The binder covers a face of a YybH family protein from Fibrella that is formed mostly by beta strands, where nonpolar side chains lie among threonines and charged residues. It is a helical minibinder of 63 residues. All structures and outcomes here are computed, and none of the binders has been made or measured.

Target sequence: MKLRLLLFVCLSMSGISLAQPSADQQIRAIRQQFNEAIARHDTTHLASFFTDDYTLLSARNTEAKGKEGGKRALANAFRTQKNVVYVRTPTQIDVFASWHMASETGRWTGTWQETDGTVMLTGTYLAKWHQINGQWALRAEVFTPLTCSGSSYCEKGPGVK

Starting binder: MRDEFAELAERMRKRPGEMTVDELMQFINLAARNGYTDHRFLLALLDMIIDRTDRRRRRRRRR

Predicted complex (target, then binder):
């Protein structure tokens, strides 16, 4: 019988303490897995987090649709931005359980190497999640860049797509 | 002065259904840059983007 440390405190409630993680906790865990997959540049794993009708509006002025569109957008970033890492950190998650939906707002960072320095690009994002067959997946993401430093890259506008 | 933001806000109040995905994204970007952090407002703009992208997908299917 395996019991996690968090659940030991709840065992005094006669087994009710083995409740499933909340939708908020599930989404935060999935976002963490997403960040880890980005750090590995694992586009196949990243695509698994998207719904079939996923919509992306990226900070680099790209629009992508669907699971394969999201995969391709990330693959393009990994190819063109040397050693890029994006980290997305939720600030607030609101769950609409009866509709199998949730919303997320947060902050993001992107770091990568240019010939004249390391770029730090930061901003905010908005996301929607759908629960499909019991699994939370990303329905839409929109990214806003706010600050850029470290390279002459920052003097350019969004790249050509 | 944020004249572009005010113009987009006016169009949102008068004709929200006519805003394009590009205009909605511009609105989100300007809101974020101007420190407007009302999460419900921003998420409503995202919902409109989702609706617009769904409409474009339906129109493409009718070929």
């Amino acid at each position: 019988m395996k019991l996690r440390l968090l659940l030991f405190v709840c065992l005094s409630m006669s087994g009710i303490s083995l409740a499933q993680p909340s939708a908020d906790q599930q989404i935060r865990a999935i976002r963490q897995q997403f960040n880890e997959a980005i750090a590995r540049h694992d586009t196949t794993h990243l695509a698994s987090f998207f719904t079939d009708d996923y919509t992306l509006l990226s900070a680099r002025n790209t629009e992508a649709k669907g699971k394969e569109g999201g995969k391709r957008a990330l693959a393009n970033a990994f190819r063109t931005q040397k050693n890029v890492v994006y980290v997305r950190t939720p600030t607030q998650i609101d769950v609409f359980a009866s509709w199998h939906m949730a919303s997320e707002t947060g902050r993001w960072t992107g770091t990568w190497q240019e010939t004249d320095g390391t770029v730090m690009l930061t901003g905010t994002y908005l996301a929607k999640w759908h629960q499909i067959n019991g699994q939370w997946a990303l329905r839409a993401e929109v990214f806003t860049p706010l600050t850029c430093s470290g390279s002459s890259y920052c003097e350019k506008g969004p790249g050509v797509k | 002065m944020r004249d572009e933001f005010a113009e987009l806000a006016e169009r949102m109040r008068k004709r929200p259904g006519e805003m394009t995905v590009d205009e909605l994204m511009q609105f989100i970007n300007l809101a974020a840059r101007n420190g407007y952090t009302d999460h419900r407002f921003l998420l409503a703009l995202l919902d409109m983007i989702i609706d617009r992208t769904d409409r474009r997908r339906r129109r493409r299917r009718r070929r």

The binder rests its second and third helices on the strands. Its Met25, Ile28, Leu42, Leu46 and Ile49 cover the target's Leu57, Leu126 and Val142, and its Asn29 and His39 supply hydrogen bonds. Binder Asp47, Asp54 and Arg56 pair with target Lys128, Arg139 and Glu63, respectively. Each variant is built on the best design so far, the incumbent, and compared with it. Substitutions always refer to the binder.

L42M, L46F and R56E together give a large predicted loss. In the incumbent, both leucines of the third helix lie against the target's Leu126, and Leu46 also reaches its Ala127, Lys128 and Val142. R56E replaces the partner of target Glu63 with a like charge. The variant has no reliable placement on the target, so crowding and repulsion are only possible causes.

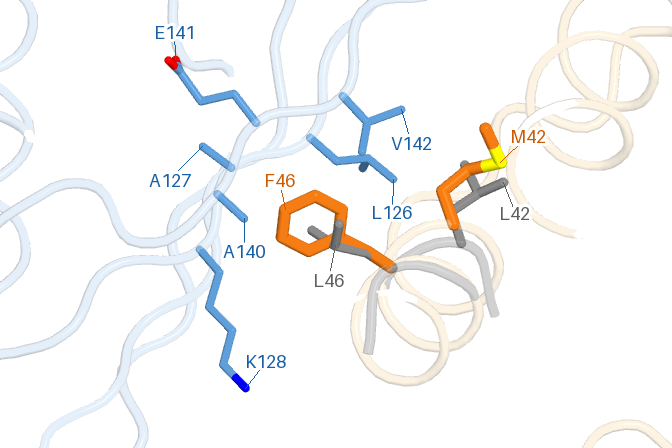
L46F and L42M near target Leu126, Lys128 and Val142, with old side chains in gray, new ones in orange and target residues in blue. Dashes in these pictures mark polar contacts in a single prediction; only those that persist from model to model count as bonds in the text.

With L42A, L46F and I49K, the predicted loss is large, and the complex is again uncertain. Alanine shortens a side chain that meets target Leu126, phenylalanine enlarges its neighbor, and lysine puts a charge where the binder's Ile49 covers target Leu57. Any of these could spoil the nonpolar fit.

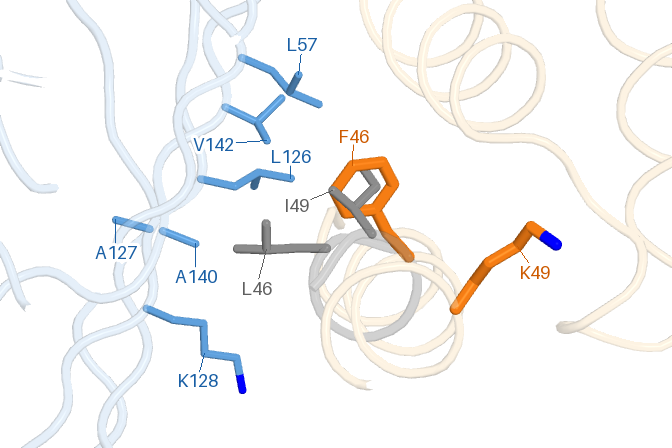
L46F and I49K laid onto the earlier pose, near target Leu57, Leu126 and Val142.

L46V alone produces a large predicted loss. No dependable binding mode remains, which singles out the binder's Leu46 as important. Valine is just as nonpolar in character but shorter and branched close to the backbone, so the patch around target Leu126 and Val142 probably needs leucine's shape as well as its hydrophobicity.

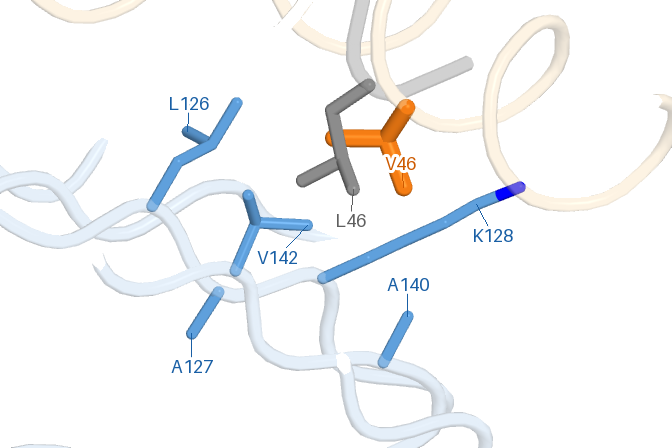
L46V beside target Leu126, Ala127, Lys128 and Val142.

Combining H39E, R56W and R57S leads to a large predicted loss. The binder gives up His39, which hydrogen-bonds to target Gln92 and Thr105, and Arg56, which pairs with target Glu63, while its Arg57 only grazes the surface. Glutamate at 39 might be repelled by the target's nearby Asp94, but the variant's position is too uncertain to tell.

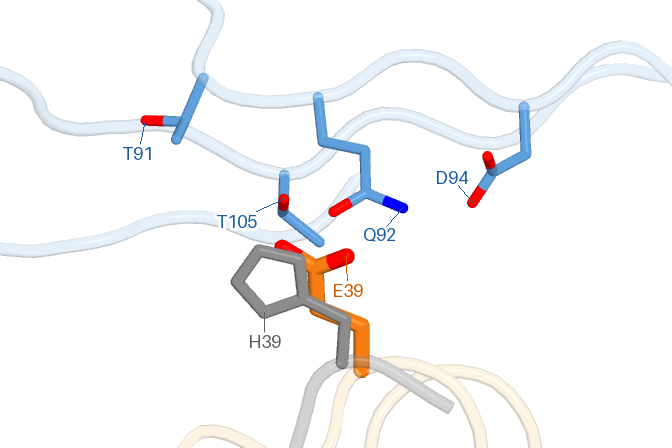
H39E laid onto the earlier pose, near target Gln92, Asp94 and Thr105.

The variant with N29L, I50Y and R57Y shows a large predicted loss and finds no convincing fit. Leucine cannot reproduce the hydrogen bond from the second helix's Asn29 to target Thr144. Tyrosine may also be too bulky where the binder's Ile50 sits against target Lys128 and Ala140.

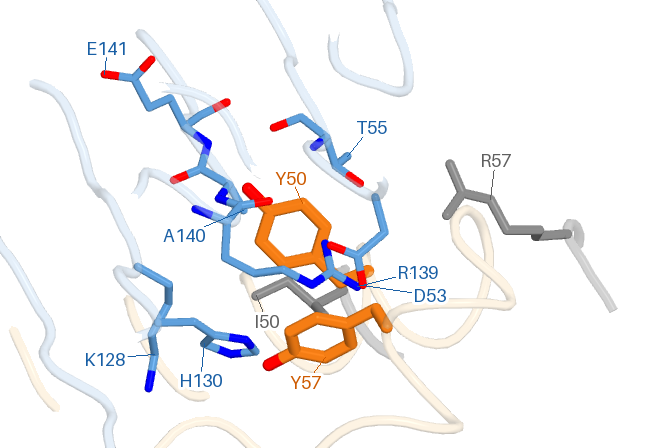
I50Y and R57Y laid onto the earlier pose, near target Thr55, Lys128, Arg139 and Ala140.

A32M, L42A and L43V bring a large predicted loss. They lengthen the small binder residue facing target Thr144 and trim the leucines that meet target Leu126, Ser103 and Thr105. One helix may be pushed away as the other loses its grip, though there is no trustworthy complex to confirm this.

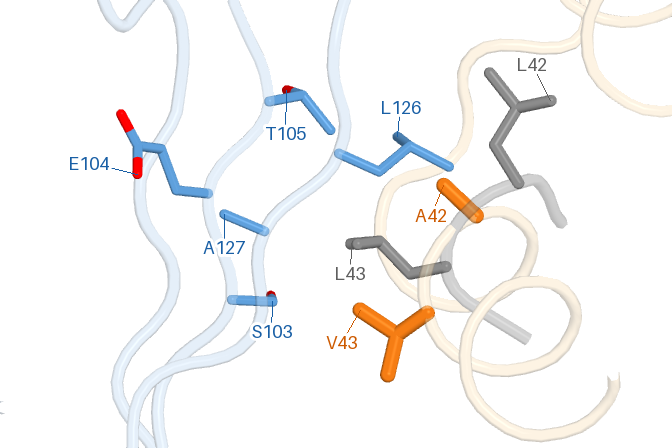
L43V and L42A near target Ser103, Thr105 and Leu126.

For M25E, D47N and R60E, the result is a large predicted loss, with the binder's placement unresolved. Glutamate puts a charge where Met25 covers the target's Leu57 and Val142, and asparagine removes the charge that pairs with target Lys128. Both are likelier causes than the change at binder Arg60, which has no lasting contact.

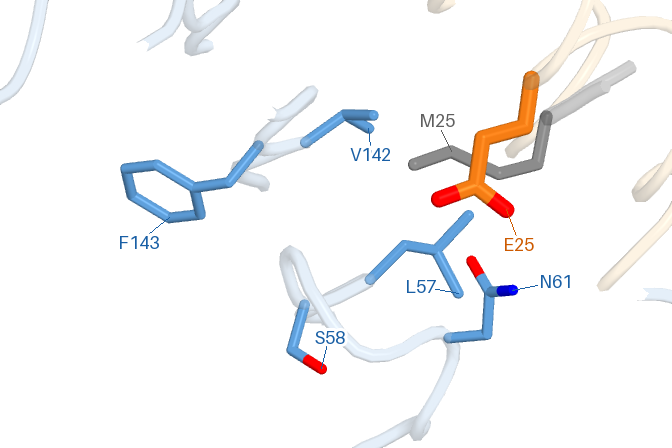
M25E near target Leu57, Asn61 and Val142.

R57D on its own yields a predicted gain and becomes the incumbent. Near the end of the third helix, the arginine only brushes the target's Asp52, Asp53 and Lys65, whereas the aspartate forms a salt bridge with Lys65. That pairing probably explains the gain, which comes even though binder Thr53 slips away from target Thr55.

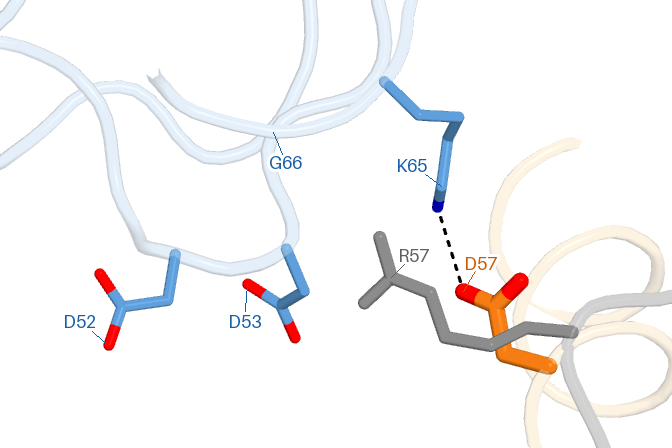
R57D beside target Asp52, Asp53 and Lys65.

M25F, N29H and R56F result in a large predicted loss. Rings replace the binder's methionine on target Leu57, its hydrogen-bonding asparagine at target Thr144 and its arginine opposite target Glu63. With no credible arrangement of the two chains, the effect of each ring is unknown.

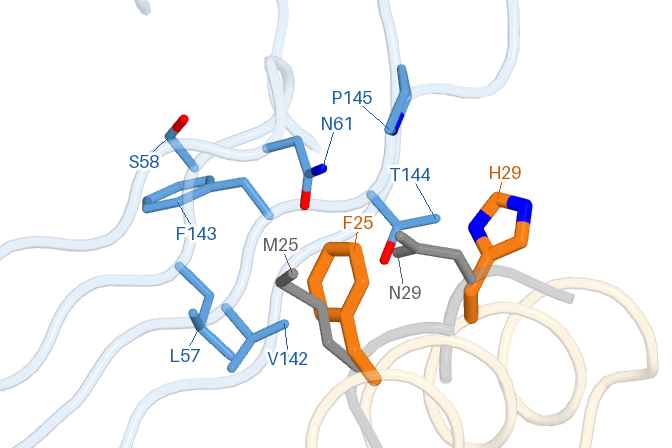
M25F and N29H near target Leu57, Val142 and Thr144.

M25W, R40F and T53M deliver a predicted gain, and all three are carried forward. The binder's Trp25 keeps methionine's contact with target Leu57 and extends to Asn61 and Lys161. Its Met53 settles against target Thr55 and Glu63, which threonine hardly reaches. Position 40 makes no stable contact before or after, and binder Ile28 leaves target Val142. Broader packing at 25 and 53 is the likely benefit, though neither is tried alone.

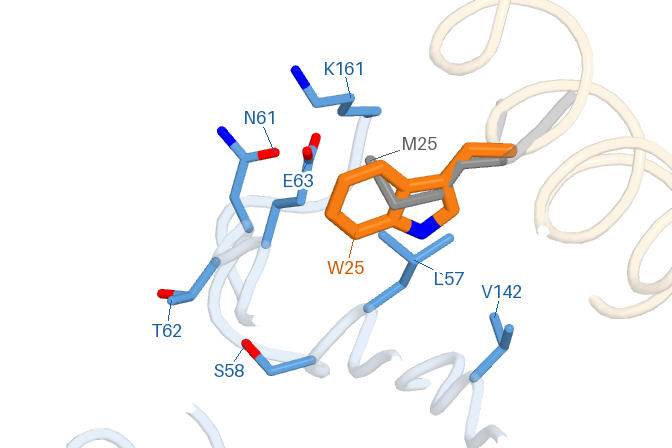
M25W among target Leu57, Asn61, Glu63 and Lys161.

From A32G, Y36D and H39P comes a large predicted loss, with no well-defined complex. Glycine removes the methyl group resting on target Thr144 and may loosen the second helix. Proline removes histidine's hydrogen bonds, now made to target Gln92 and Asp94. The binder's Tyr36 lies in a loop with no persistent target contact, and the three effects cannot be separated.

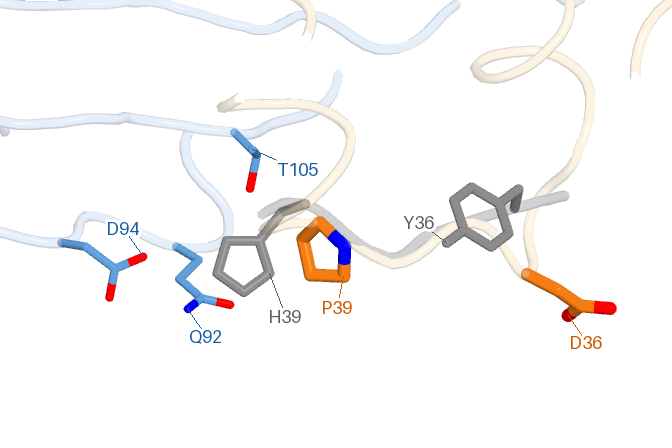
H39P and Y36D laid onto the earlier pose, near target Gln92, Asp94 and Thr105.

D22S, N29S and H39Y register a large predicted loss. Binder position 22 trades a salt bridge with target Lys161 for a hydrogen bond to Asn61, and Ser29 touches target Thr144 without hydrogen-bonding to it. Tyr39 lies across target Gln92, Asp94 and Thr105, exchanging histidine's hydrogen bonds for one to the backbone of Ser103. The binder's Val21 and Trp25 also gain contacts, but the additions apparently do not repay the lost polar interactions.

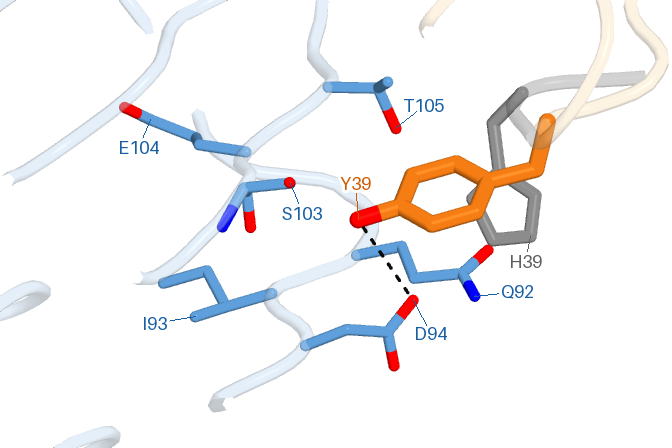
H39Y near target Gln92, Asp94, Ser103 and Thr105.

Together, A32T, H39Y and L43W give a predicted loss. The binder's residue 32 moves from target Thr144 to Thr124 and Leu146, and Tyr39 retains only packing against target Thr105. Trp43 meets just Ser103 on the target, where leucine also reaches Thr105, Leu126 and Lys128. The larger rings appear to fit this part of the sheet less closely.

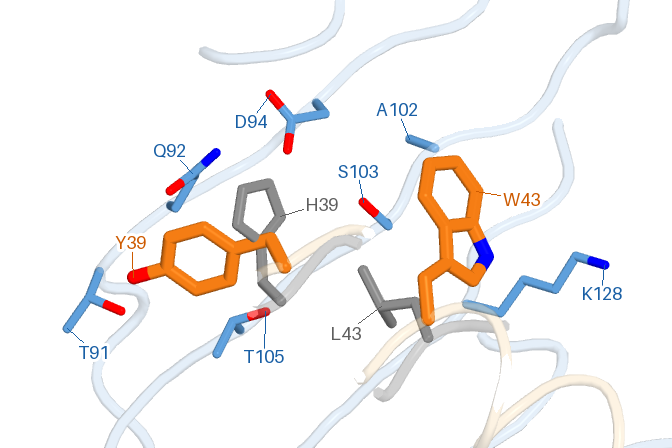
H39Y and L43W near target Gln92, Ser103, Thr105 and Lys128.

The outcome of Q26A, N29R and H39P is a large predicted loss, and the binder has no settled position. Its Gln26 only skims target Lys161, but Asn29 and His39 both make hydrogen bonds in the incumbent. A long, positive arginine may be a poor substitute beside target Thr144, with Lys161 close by.

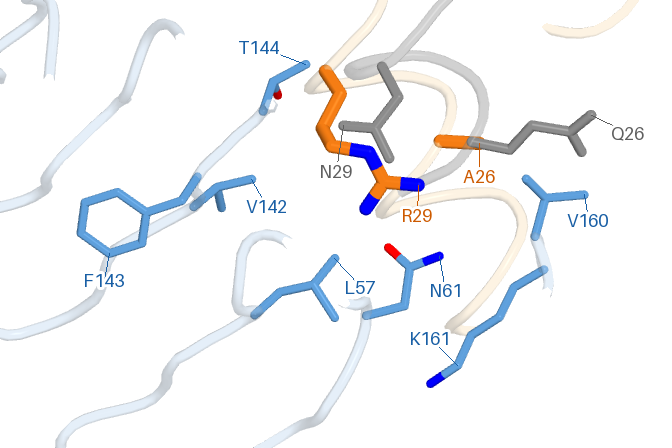
N29R and Q26A near target Thr144, Val160 and Lys161.

I28L, H39P and R61G produce a predicted gain, making this variant the incumbent. Binder residue 28 shifts from target Leu126 to Val142, and position 61 has no regular contact in either form. Pro39 scarcely touches the target, so histidine's hydrogen bonds are dispensable here. Proline often suits the start of a helix, but the earlier losses that include it suggest that its companions matter.

Elsewhere, binder Trp25, Ile50 and Met53 gain target Glu63, Thr55 and Lys65, respectively. Some packing on target Ala127 and Ala140 disappears, as does the salt bridge from binder Asp54 to target Arg139. These mixed changes do not clearly explain the gain.

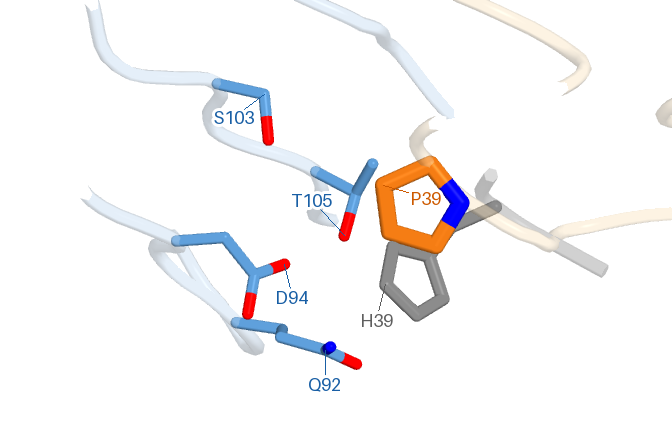
H39P near target Gln92, Asp94, Ser103 and Thr105.

E10R, N29Q and A32G amount to a predicted loss. Position 10, in the binder's first helix, has no sustained contact either way. Gln29 touches target Thr144 and Lys161 but lacks asparagine's hydrogen bond, and Gly32 gives up Thr144 for a faint contact with target Thr124. The weaker hold on Thr144 is a plausible cause.

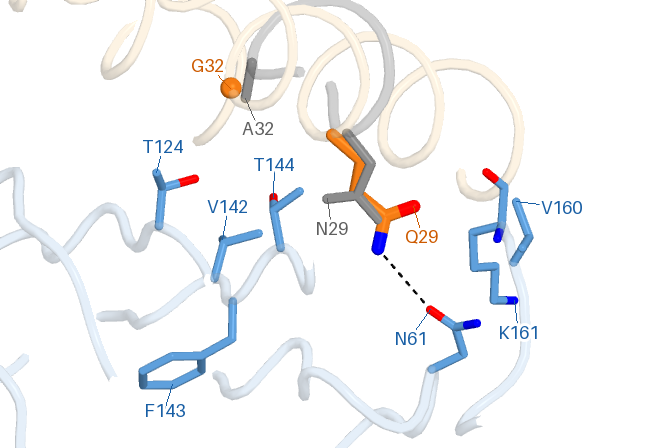
N29Q and A32G near target Thr124, Thr144 and Lys161.

Pairing N29Q and A32G with R63S also gives a predicted loss. The hydrogen bond to target Thr144 is again absent, and neither Gly32 nor the binder's terminal residue keeps a contact. New packing on target Asp94, Trp99 and Leu126 does not compensate. The repeat points to the shared pair of substitutions without distinguishing between them.

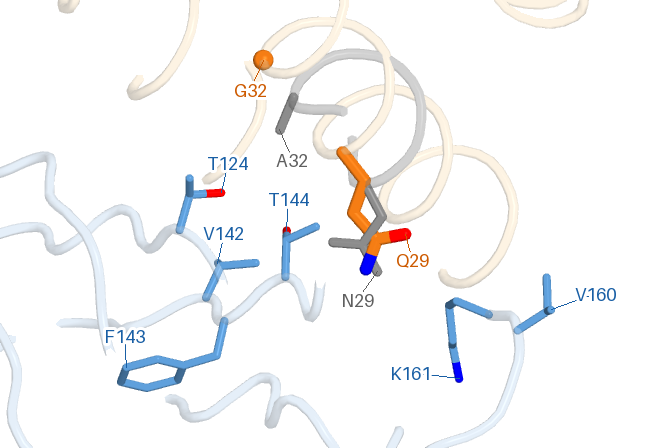
N29Q and A32G near target Val142, Phe143 and Thr144.

D22W, F40V and D57Y incur a large predicted loss. Trp22 escapes the like charge of target Glu63 but forfeits the salt bridge to Lys161, and Tyr57 lies against target Lys65 with no charge to pair with it. Val40 loses target Phe96, which the binder's Phe40 touches in the incumbent. Binder Trp25 also exchanges target Glu63 for Ala59 and the backbone of Phe143. The missing charge pairs probably contribute.

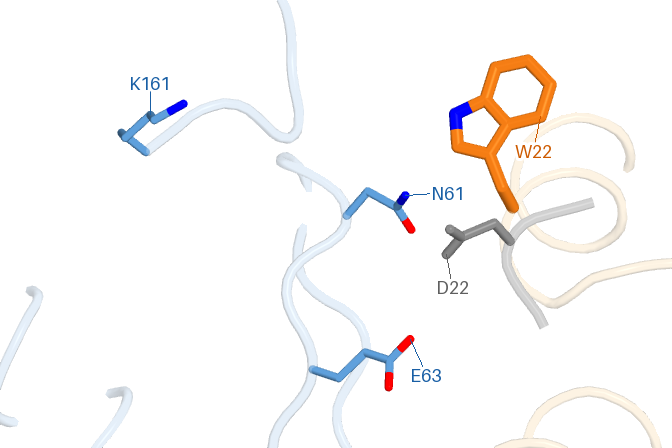
D22W near target Asn61, Glu63 and Lys161.

With Q26E, L46M and D57A, the binder suffers a large predicted loss. Glu26 loses glutamine's contact with target Lys161, and Ala57 cannot pair with target Lys65. Met46 spreads onto target Ala127, Lys128 and Glu141, but the binder shifts and its Asn29 no longer hydrogen-bonds to target Thr144. Wider contact at one position need not mean a better overall fit.

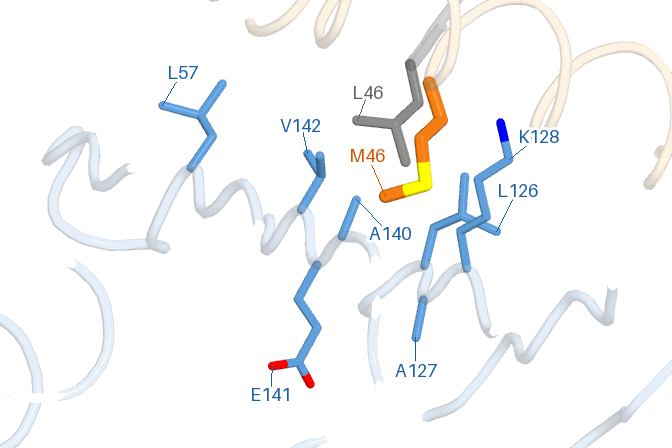
L46M among target Leu126, Lys128, Ala140 and Val142.

The best design carries M25W, I28L, H39P, R40F, T53M, R57D and R61G. It shows a large predicted gain over the start, and its interface is modelled with confidence.

Final binder: MRDEFAELAERMRKRPGEMTVDELWQFLNLAARNGYTDPFFLLALLDMIIDRMDRRDRRRGRR

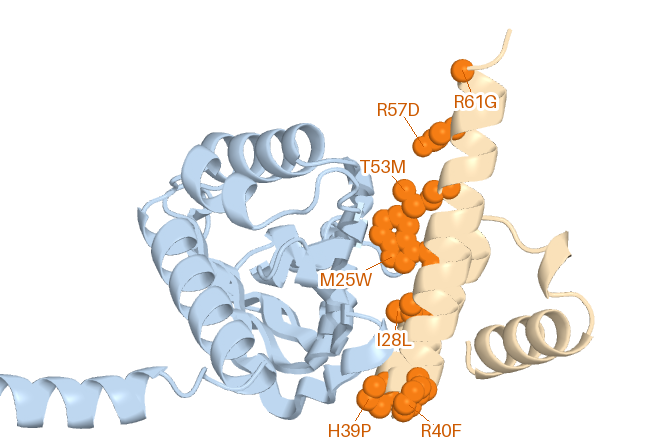
The whole final complex, with the target in pale blue, the binder in pale orange and side chains that differ from the start as orange spheres.

The predictions favor a closely fitted nonpolar center with charge pairs around it. The clearest evidence, from single substitutions, supports leucine at binder position 46, over target Leu126, Ala140 and Val142, and aspartate at 57, opposite target Lys65. Grouped substitutions support tryptophan at 25 and methionine at 53, over the region around target Leu57 and Glu63, and the retention of Asn29 and Ala32 against target Thr144.

The binder's Leu28, Phe40, Leu43, Ile49 and Ile50 complete the modelled packing. Its Asp22, Asp47, Asp54 and Arg56 pair with target Lys161, Lys128, Lys65 and Glu63, respectively, though none is varied alone. Position 39 can do without hydrogen bonds. The predictions argue against shortening Leu46 and, less directly, against resizing binder residues 32, 42 and 43, placing charges over target Leu57, or giving up the salt bridges and the hydrogen bond to target Thr144 in exchange for bulk.